Engineer: The target is large ribosomal subunit protein uL29 from the Bacteroidota/Chlorobiota group: MKARKAEDLRGLPTHELDTFLKESEENVTRLRFQLTLGQLQDTSSIRTLRKDIARMKTILQERKNNAN

The starting antibody Fv is: VH: EVQLVESGGGLVQPGGSLRLSCAASGFTLGFWEIHWVRQAPGKGLEWVGLIDQYLDSIIYDPKFQDRATISADNSKNTAYLQMNSLRAEDTAVYYCARLNLGRLAYWGQGTLVTVSS VL: DIQMTQSPSSLSASVGDRVTITCRASRDVSNYLNWYQQKPGKAPKVLIYYASRLEEGVPSRFSGSGSGTDYTLTISSLQPEDFATYYCLQALSSPFTFGQGTKVEIK

Backbone model:
């Protein structure tokens, strides 16, 4: 549920959100290596993470703008 | 600060069951992978499994697949490892750990499970 | 499953010595290789991740190298507090798998 996940991400404090963004970017890279090596059965996780990475970047930028 | 505290260890008889808890504080459990690792006395580290609530994934080492259940309760910010059909070789300290940037960066202190006839 | 073969199983060294521990994976792990230190009665502590990245707060005498299937942990100048067992872990894919461990004793 994409709208629900975006709301969940907005509930994280900024420092946790920043850390989770970095984790998500690393996880995409790791999953792509698994895919290349034939070890990944479900590619939907990569799509989910990419969308949520974009959402997290937006949220973090909004918070930066509001903090001046 | 990120903390993990395991509990629920103790003495059980062979064939018995036990549910271990991993209480998390300082972070929102449902966003992070929680891994279970055990260590038999005098032996090396052995990976048991993980729960990733964000991606709806629970994965076990195949040797535990038929008798372990990993779960979580977000209202208590706590993950669980249920072990059934326990054997003497399951005697170990059981740790939970949070994955961060591809490594197990935060660990609990461990809880001892002793399986003895 | 990816098998991790760690060597040596134990070693003794003097303070100040350069110590090298190796870990070989049965398949390419694409630098998703971590090194952990464990002291008796304590939980493991990550030293190195992604083959060569030093965890914050870990002394710079620890370093990691390697790629593909062959990885190395180096302690450039062994200190008394480095008495511990060291484990490698592949974290590319589940099930994650540890090496058998290397016990380092200080003479």

How does it sit?

Analyst: All structures and binding effects here are computed estimates, untested by experiment. H: and L: mark the binder's heavy and light chains, target residues have no prefix, and each chain is numbered sequentially.

The Fv lies across the target's helices. H:F31, H:W32 and H:Y54 gather around F20, while H:L101 rests against K22 and E23. H:E33 forms a salt bridge with R30, and L:Y32, L:L92 and L:S93 cover the stretch from E26 to Q39.

Engineer: What happens with L:Y32A and L:S93D? The tyrosine lies against E26, R30 and F33, hydrogen-bonding to E26 and the R30 backbone. The serine touches Q34 and hydrogen-bonds to Q39.

Analyst: The modelled interface deteriorates sharply, and the mutant cannot be placed reliably. Losing the ring is a plausible cause, but the new acid could also contribute.

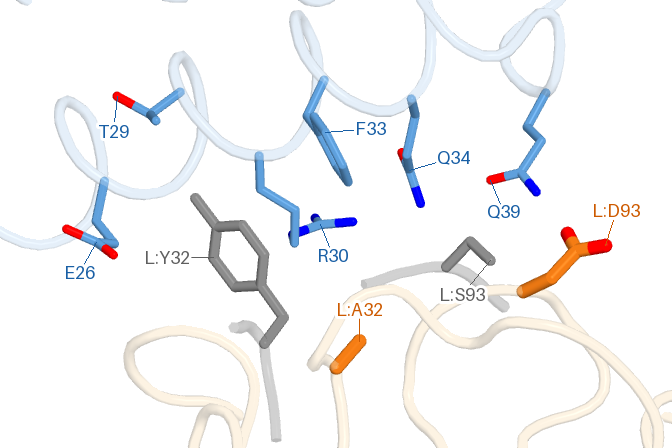
L:Y32A and L:S93D near E26, R30, F33 and Q39, with old side chains gray, new ones orange and target residues blue. Each close-up shows one of several predicted models, with close polar atoms joined by dashes; the description keeps to bonds found in a majority of the models.

Engineer: What about H:F31M, H:L55F and H:L101K? H:F31 contacts D8, L9, L12 and F20, H:L55 meets S45 and L49, and H:L101 touches K22 and E23.

Analyst: This mutant is predicted to bind much more weakly. Phenylalanine adds T48, but methionine reaches only L12 and F20, and lysine keeps just a backbone hydrogen bond to E23. Thinner packing at two sites may outweigh the gain.

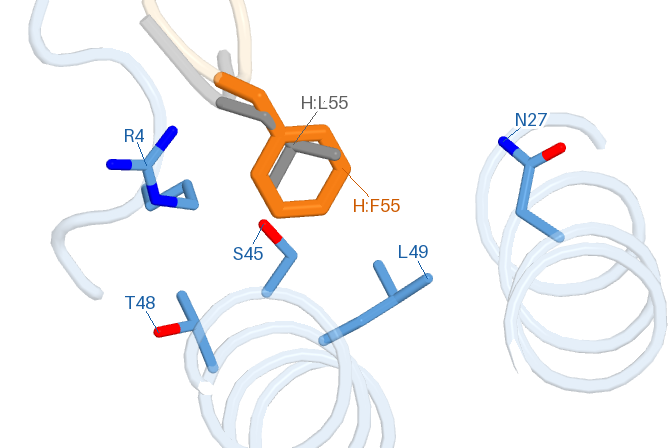
H:L55F beside target S45, T48 and L49.

Engineer: How do H:L99R and H:N100H fare? The leucine only grazes E23 and R30, and the asparagine T19 and E23.

Analyst: The modelled interface improves, and this mutant becomes the incumbent. Arginine forms salt bridges with E23 and E26 and lies against R30 despite their like charges. Histidine remains peripheral, so pairing with the two acids is the likelier explanation, though the swaps are not separated.

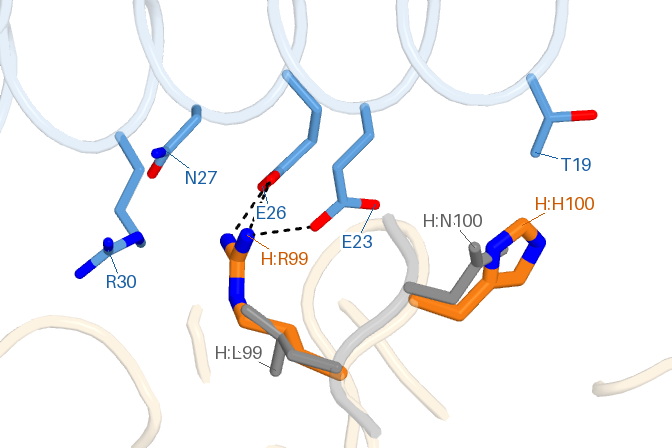
H:L99R and H:N100H with target T19, E23, E26 and R30.

Engineer: On that incumbent, take H:R99Y and L:L92Y. The arginine bridges both acids, while the leucine touches Q34 and hydrogen-bonds through its backbone to R30 and Q34.

Analyst: The pair is expected to reduce affinity greatly. L:Y92 gains F33 and a hydrogen bond to Q39, but L:S93 loses its contacts and H:Y99 hardly reaches the target. Extra aromatic surface apparently cannot replace the salt bridges.

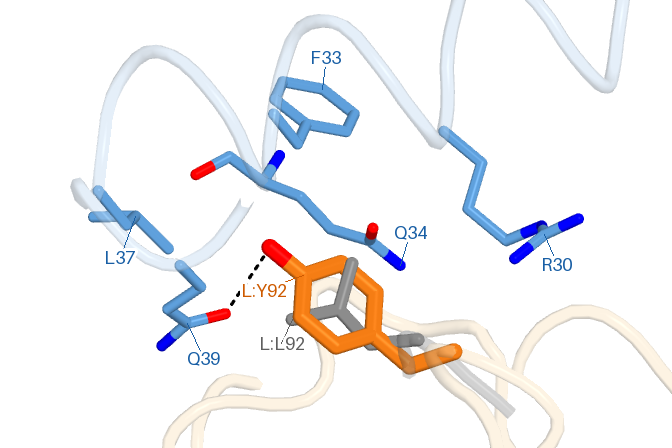
L:L92Y among target F33, Q34 and Q39.

Engineer: And H:F27L with H:L101E? The phenylalanine skims E16. The leucine rests on K22, its backbone bonded to E23.

Analyst: That mutant is far inferior by the score. H:L27 stays marginal, and glutamate keeps the backbone bond but loses the K22 packing. A negative charge probably sits poorly so near E23 and E26.

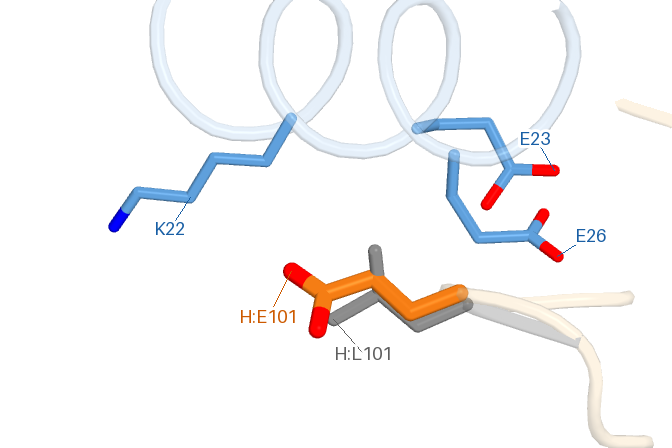
H:L101E beside target K22, E23 and E26.

Engineer: H:R99D and H:H100Y replace the bridging arginine and a histidine that brushes T19 and E23. What follows?

Analyst: Much weaker binding is predicted. Tyrosine settles against T19, but aspartate gives up both salt bridges and sits close to E23, likely turning attraction into repulsion.

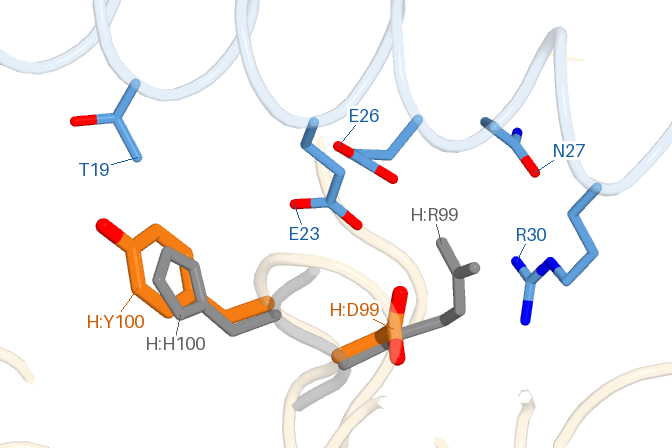
H:R99D and H:H100Y with target T19, E23 and E26.

Engineer: Consider H:G30R, H:L55M and L:L33F. The glycine grazes R4, H:L55 contacts S45 and L49, and L:L33 has no consistent target contact.

Analyst: Together they are expected to enhance affinity, and all three carry forward. Methionine now contacts M1, H:R30 only brushes D8, and L:F33 stays off the target. These modest changes do not clearly explain the gain.

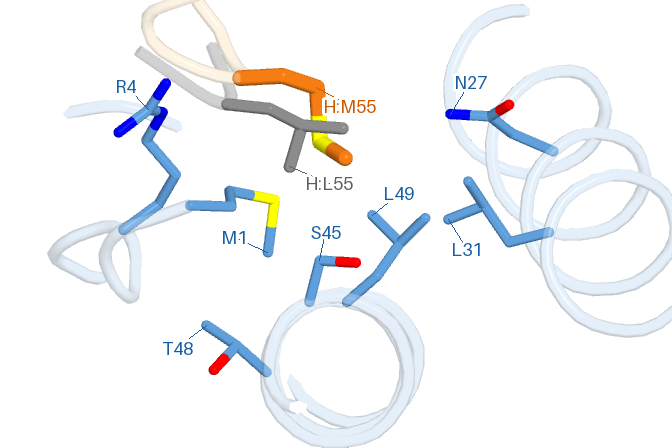
H:L55M with target M1, S45 and L49.

Engineer: What of H:G102D and L:L92F? The glycine scarcely meets E26, and the leucine has its Q34 packing and two backbone bonds.

Analyst: The modelled interface deteriorates badly. Phenylalanine spreads over R30, F33, Q34 and L37, but aspartate lands near E26, and the salt bridges from H:R99 to E26 and H:E33 to R30 disappear. Charge repulsion may be responsible, though the larger ring could share the blame.

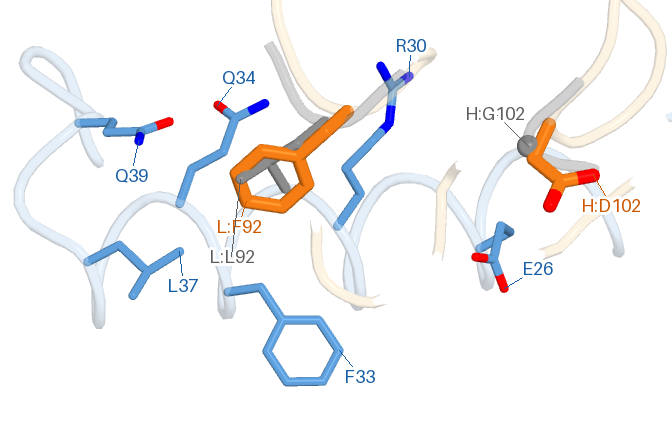
L:L92F and H:G102D near target E26, R30, F33 and L37.

Engineer: Suppose H:M55L and H:R99L restore two starting residues. The methionine touches M1, and the arginine pairs with E23 and E26.

Analyst: The reversal is predicted to be harmful. H:L55 returns to S45 and L49, while H:L99 merely grazes E23. That fits a useful role for the salt bridges without isolating it.

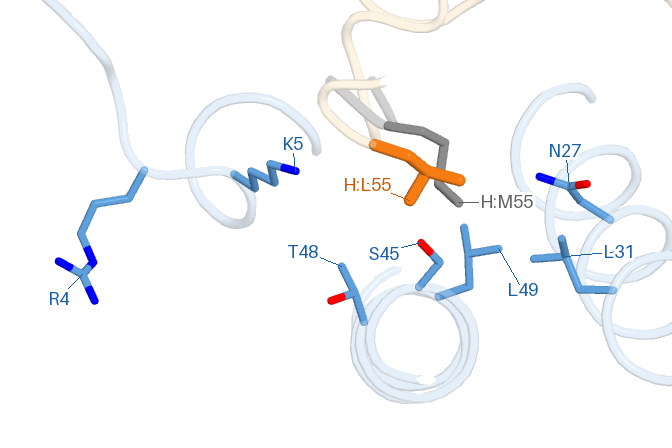
H:M55L near target R4, S45 and L49.

Engineer: How about H:R99K, H:L101R and L:Y32K? All three old residues contact E26, with H:R99 also bridging to E23, H:L101 touching K22, and L:Y32 covering R30 and F33.

Analyst: This mutant is predicted to bind more weakly. H:R101 gains a salt bridge to E26, but H:K99 makes neither of the old ones and remains near R30, while L:K32 loses steady contact. Positive charge seems to need the right geometry, and the missing ring may cost as well.

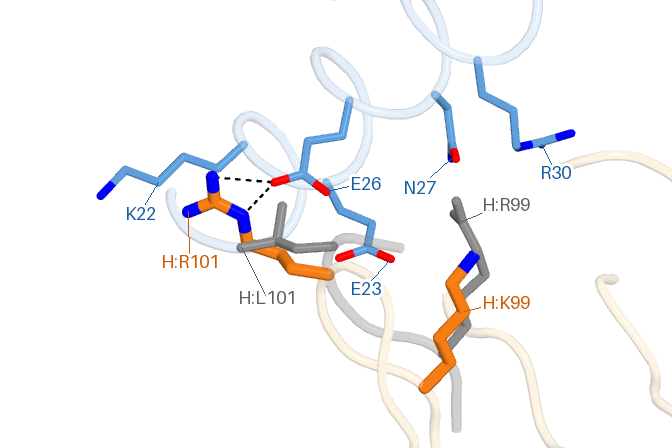
H:L101R and H:R99K with target E23, E26 and R30.

Engineer: What do H:D52N and L:R27G do? The aspartate has no stable target contact, and the arginine just brushes Q39.

Analyst: They are predicted to be helpful, and the mutant becomes the incumbent. Neither new residue holds the target. H:W32 gains packing on E16, and H:E33 loses its salt bridge to R30. The contacts leave this gain unexplained.

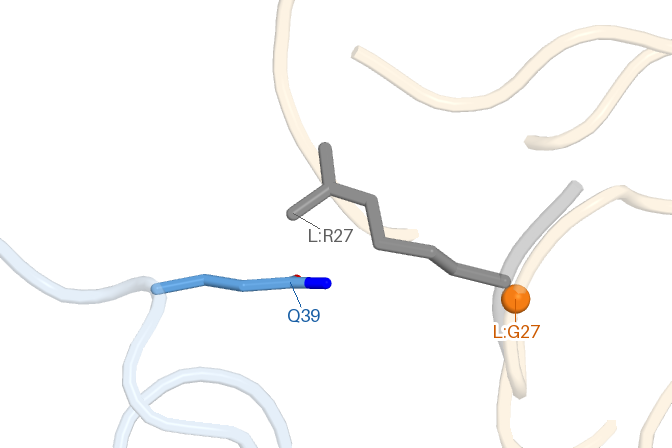
L:R27G near target Q39.

Engineer: Then take H:F31W and L:L92D. The phenylalanine lies on D8, L12 and F20, and the leucine still engages R30 and Q34.

Analyst: A large drop in affinity is expected. Tryptophan adds R4 and L9, but L:D92 disengages, backbone bonds included. I suspect that loss, although the bulkier tryptophan is not cleared.

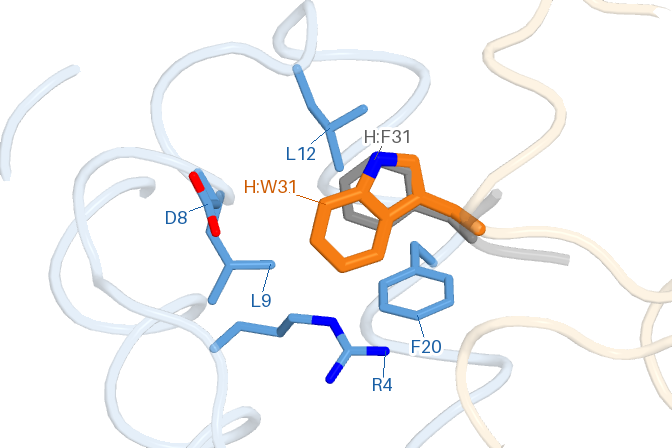
H:F31W among target R4, D8, L9, L12 and F20.

Engineer: How do H:M55L and H:R99L fare on this incumbent? Methionine now touches M1 and L49, and arginine still bridges E23 and E26.

Analyst: The mutant is again inferior by the score. H:L55 keeps only L49, and both salt bridges vanish. A new hydrogen bond from H:H100 to E23 apparently does not compensate.

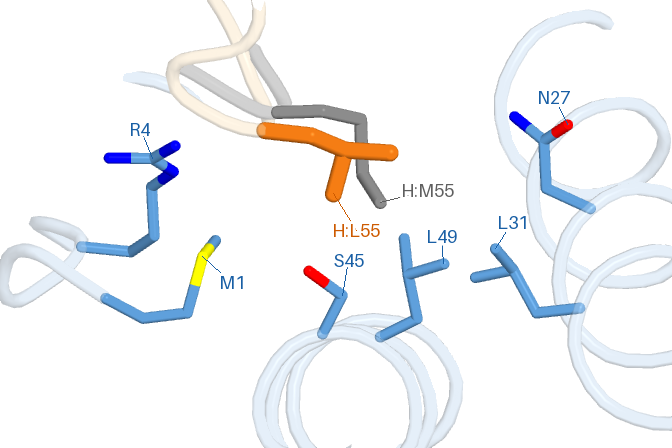
H:M55L with target M1, S45 and L49.

Engineer: And H:T28R with L:S93L? The threonine touches L12 and hydrogen-bonds to E16, while the serine touches Q34 and bonds to Q39.

Analyst: The pair is predicted to be harmless but about level, so the incumbent stays. Arginine keeps L12, forms a salt bridge with E16 and bonds to the G11 backbone, and leucine rests on L37 and Q39. H:W32 loses its hold on E16, so gains and losses may cancel.

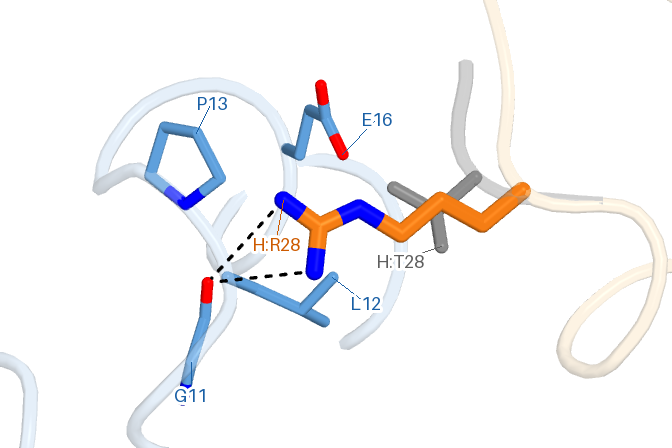
H:T28R beside target G11, L12 and E16.

Engineer: What if those same residues, on L12 and E16 and on Q34 and Q39, get H:T28G and L:S93F?

Analyst: The modelled interface deteriorates. Phenylalanine covers Q34, L37 and Q39 without the hydrogen bond, and glycine hardly reaches E16. H:W32 again lets go of E16, this time with no arginine to make up for it, which may explain the difference.

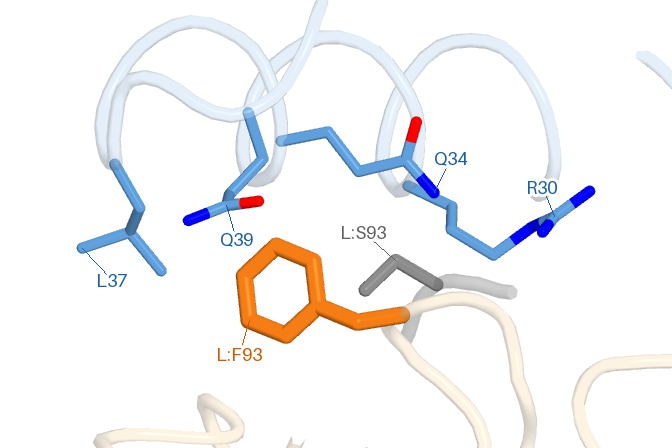
L:S93F beside target Q34, L37 and Q39.

Engineer: Consider H:F31E, H:M55Y and L:S93D. The phenylalanine contacts D8, L12 and F20, the methionine M1 and L49, and the serine Q34 and Q39.

Analyst: The combination is predicted to be very harmful, and no dependable pose emerges. Glutamate would plausibly suit neither the hydrophobic patch nor D8. Both mutants lacking a reliable pose contain L:S93D, which is suggestive but not proof.

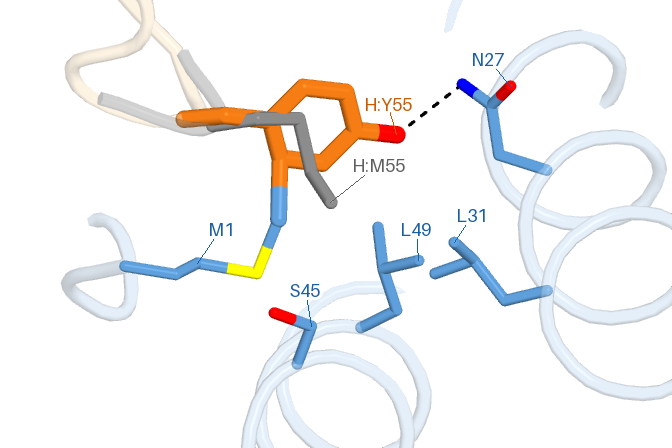
H:M55Y near target M1, S45 and L49.

Engineer: What about H:G102R and L:Y32F? The glycine skims E26. The tyrosine lies on R30 and F33 and hydrogen-bonds to E26 and the R30 backbone.

Analyst: These swaps are expected to reduce affinity. Arginine gains a salt bridge to E26, and phenylalanine keeps the packing but loses both hydrogen bonds. Bonds from L:Y50 to E26 and L:L92 to R30 also go. That polar network may be worth more than another charge pair.

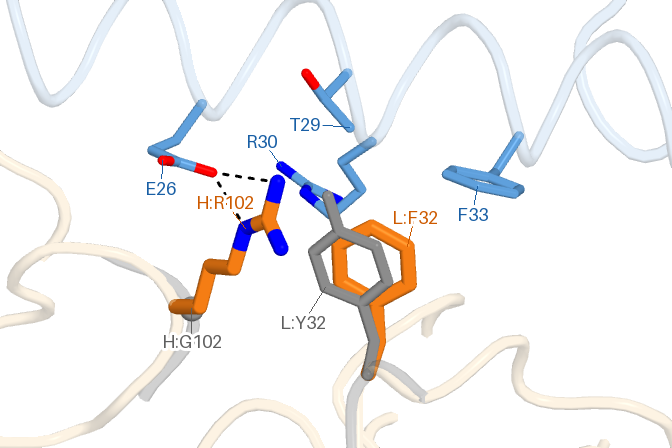
L:Y32F and H:G102R with target E26, R30 and F33.

Engineer: Which design is best overall?

Analyst: The one carrying H:G30R, H:D52N, H:L55M, H:L99R, H:N100H, L:R27G and L:L33F. It has a confidently modelled interface and is predicted to bind much more tightly than the start: VH: EVQLVESGGGLVQPGGSLRLSCAASGFTLRFWEIHWVRQAPGKGLEWVGLINQYMDSIIYDPKFQDRATISADNSKNTAYLQMNSLRAEDTAVYYCARRHLGRLAYWGQGTLVTVSS VL: DIQMTQSPSSLSASVGDRVTITCRASGDVSNYFNWYQQKPGKAPKVLIYYASRLEEGVPSRFSGSGSGTDYTLTISSLQPEDFATYYCLQALSSPFTFGQGTKVEIK

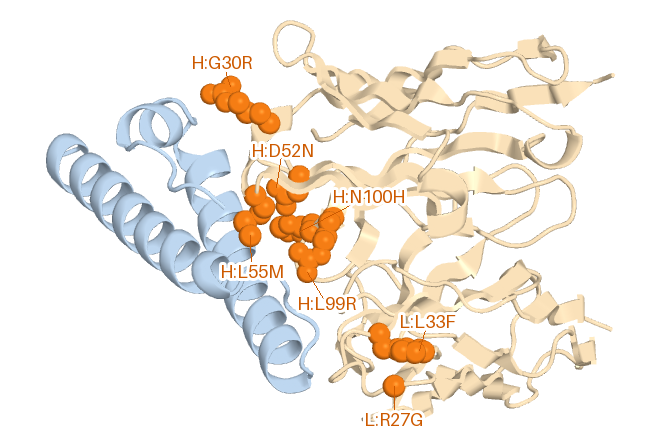
The whole final complex, with the target pale blue, the binder pale orange and side chains that differ from the start as orange spheres.

Engineer: So what does this target want from a binder?

Analyst: Since the swaps come in groups, each preference is an inference. The predictions favor arginine at H:99, reaching both E23 and E26. Leucine, tyrosine, aspartate and even lysine miss those salt bridges. Around F20 they favor the aromatic cluster of H:F31, H:W32 and H:Y54, flanked by H:M55 on M1 and L49 and by a side chain at H:28 that bonds to E16, such as threonine or arginine.

They also favor keeping leucine at H:101 against K22, tyrosine at L:32 for both ring and hydroxyl, and leucine at L:92 with its backbone bonds to R30 and Q34. Serine suits L:93, where leucine also appears tolerable.

The predictions argue against acids at H:99, H:101 and H:102, which face the target's glutamates, and less directly at H:31, L:92 and L:93. Larger aromatics and extra positive charges are not favored when the contacts they add come at the cost of existing salt bridges, hydrogen bonds or packing.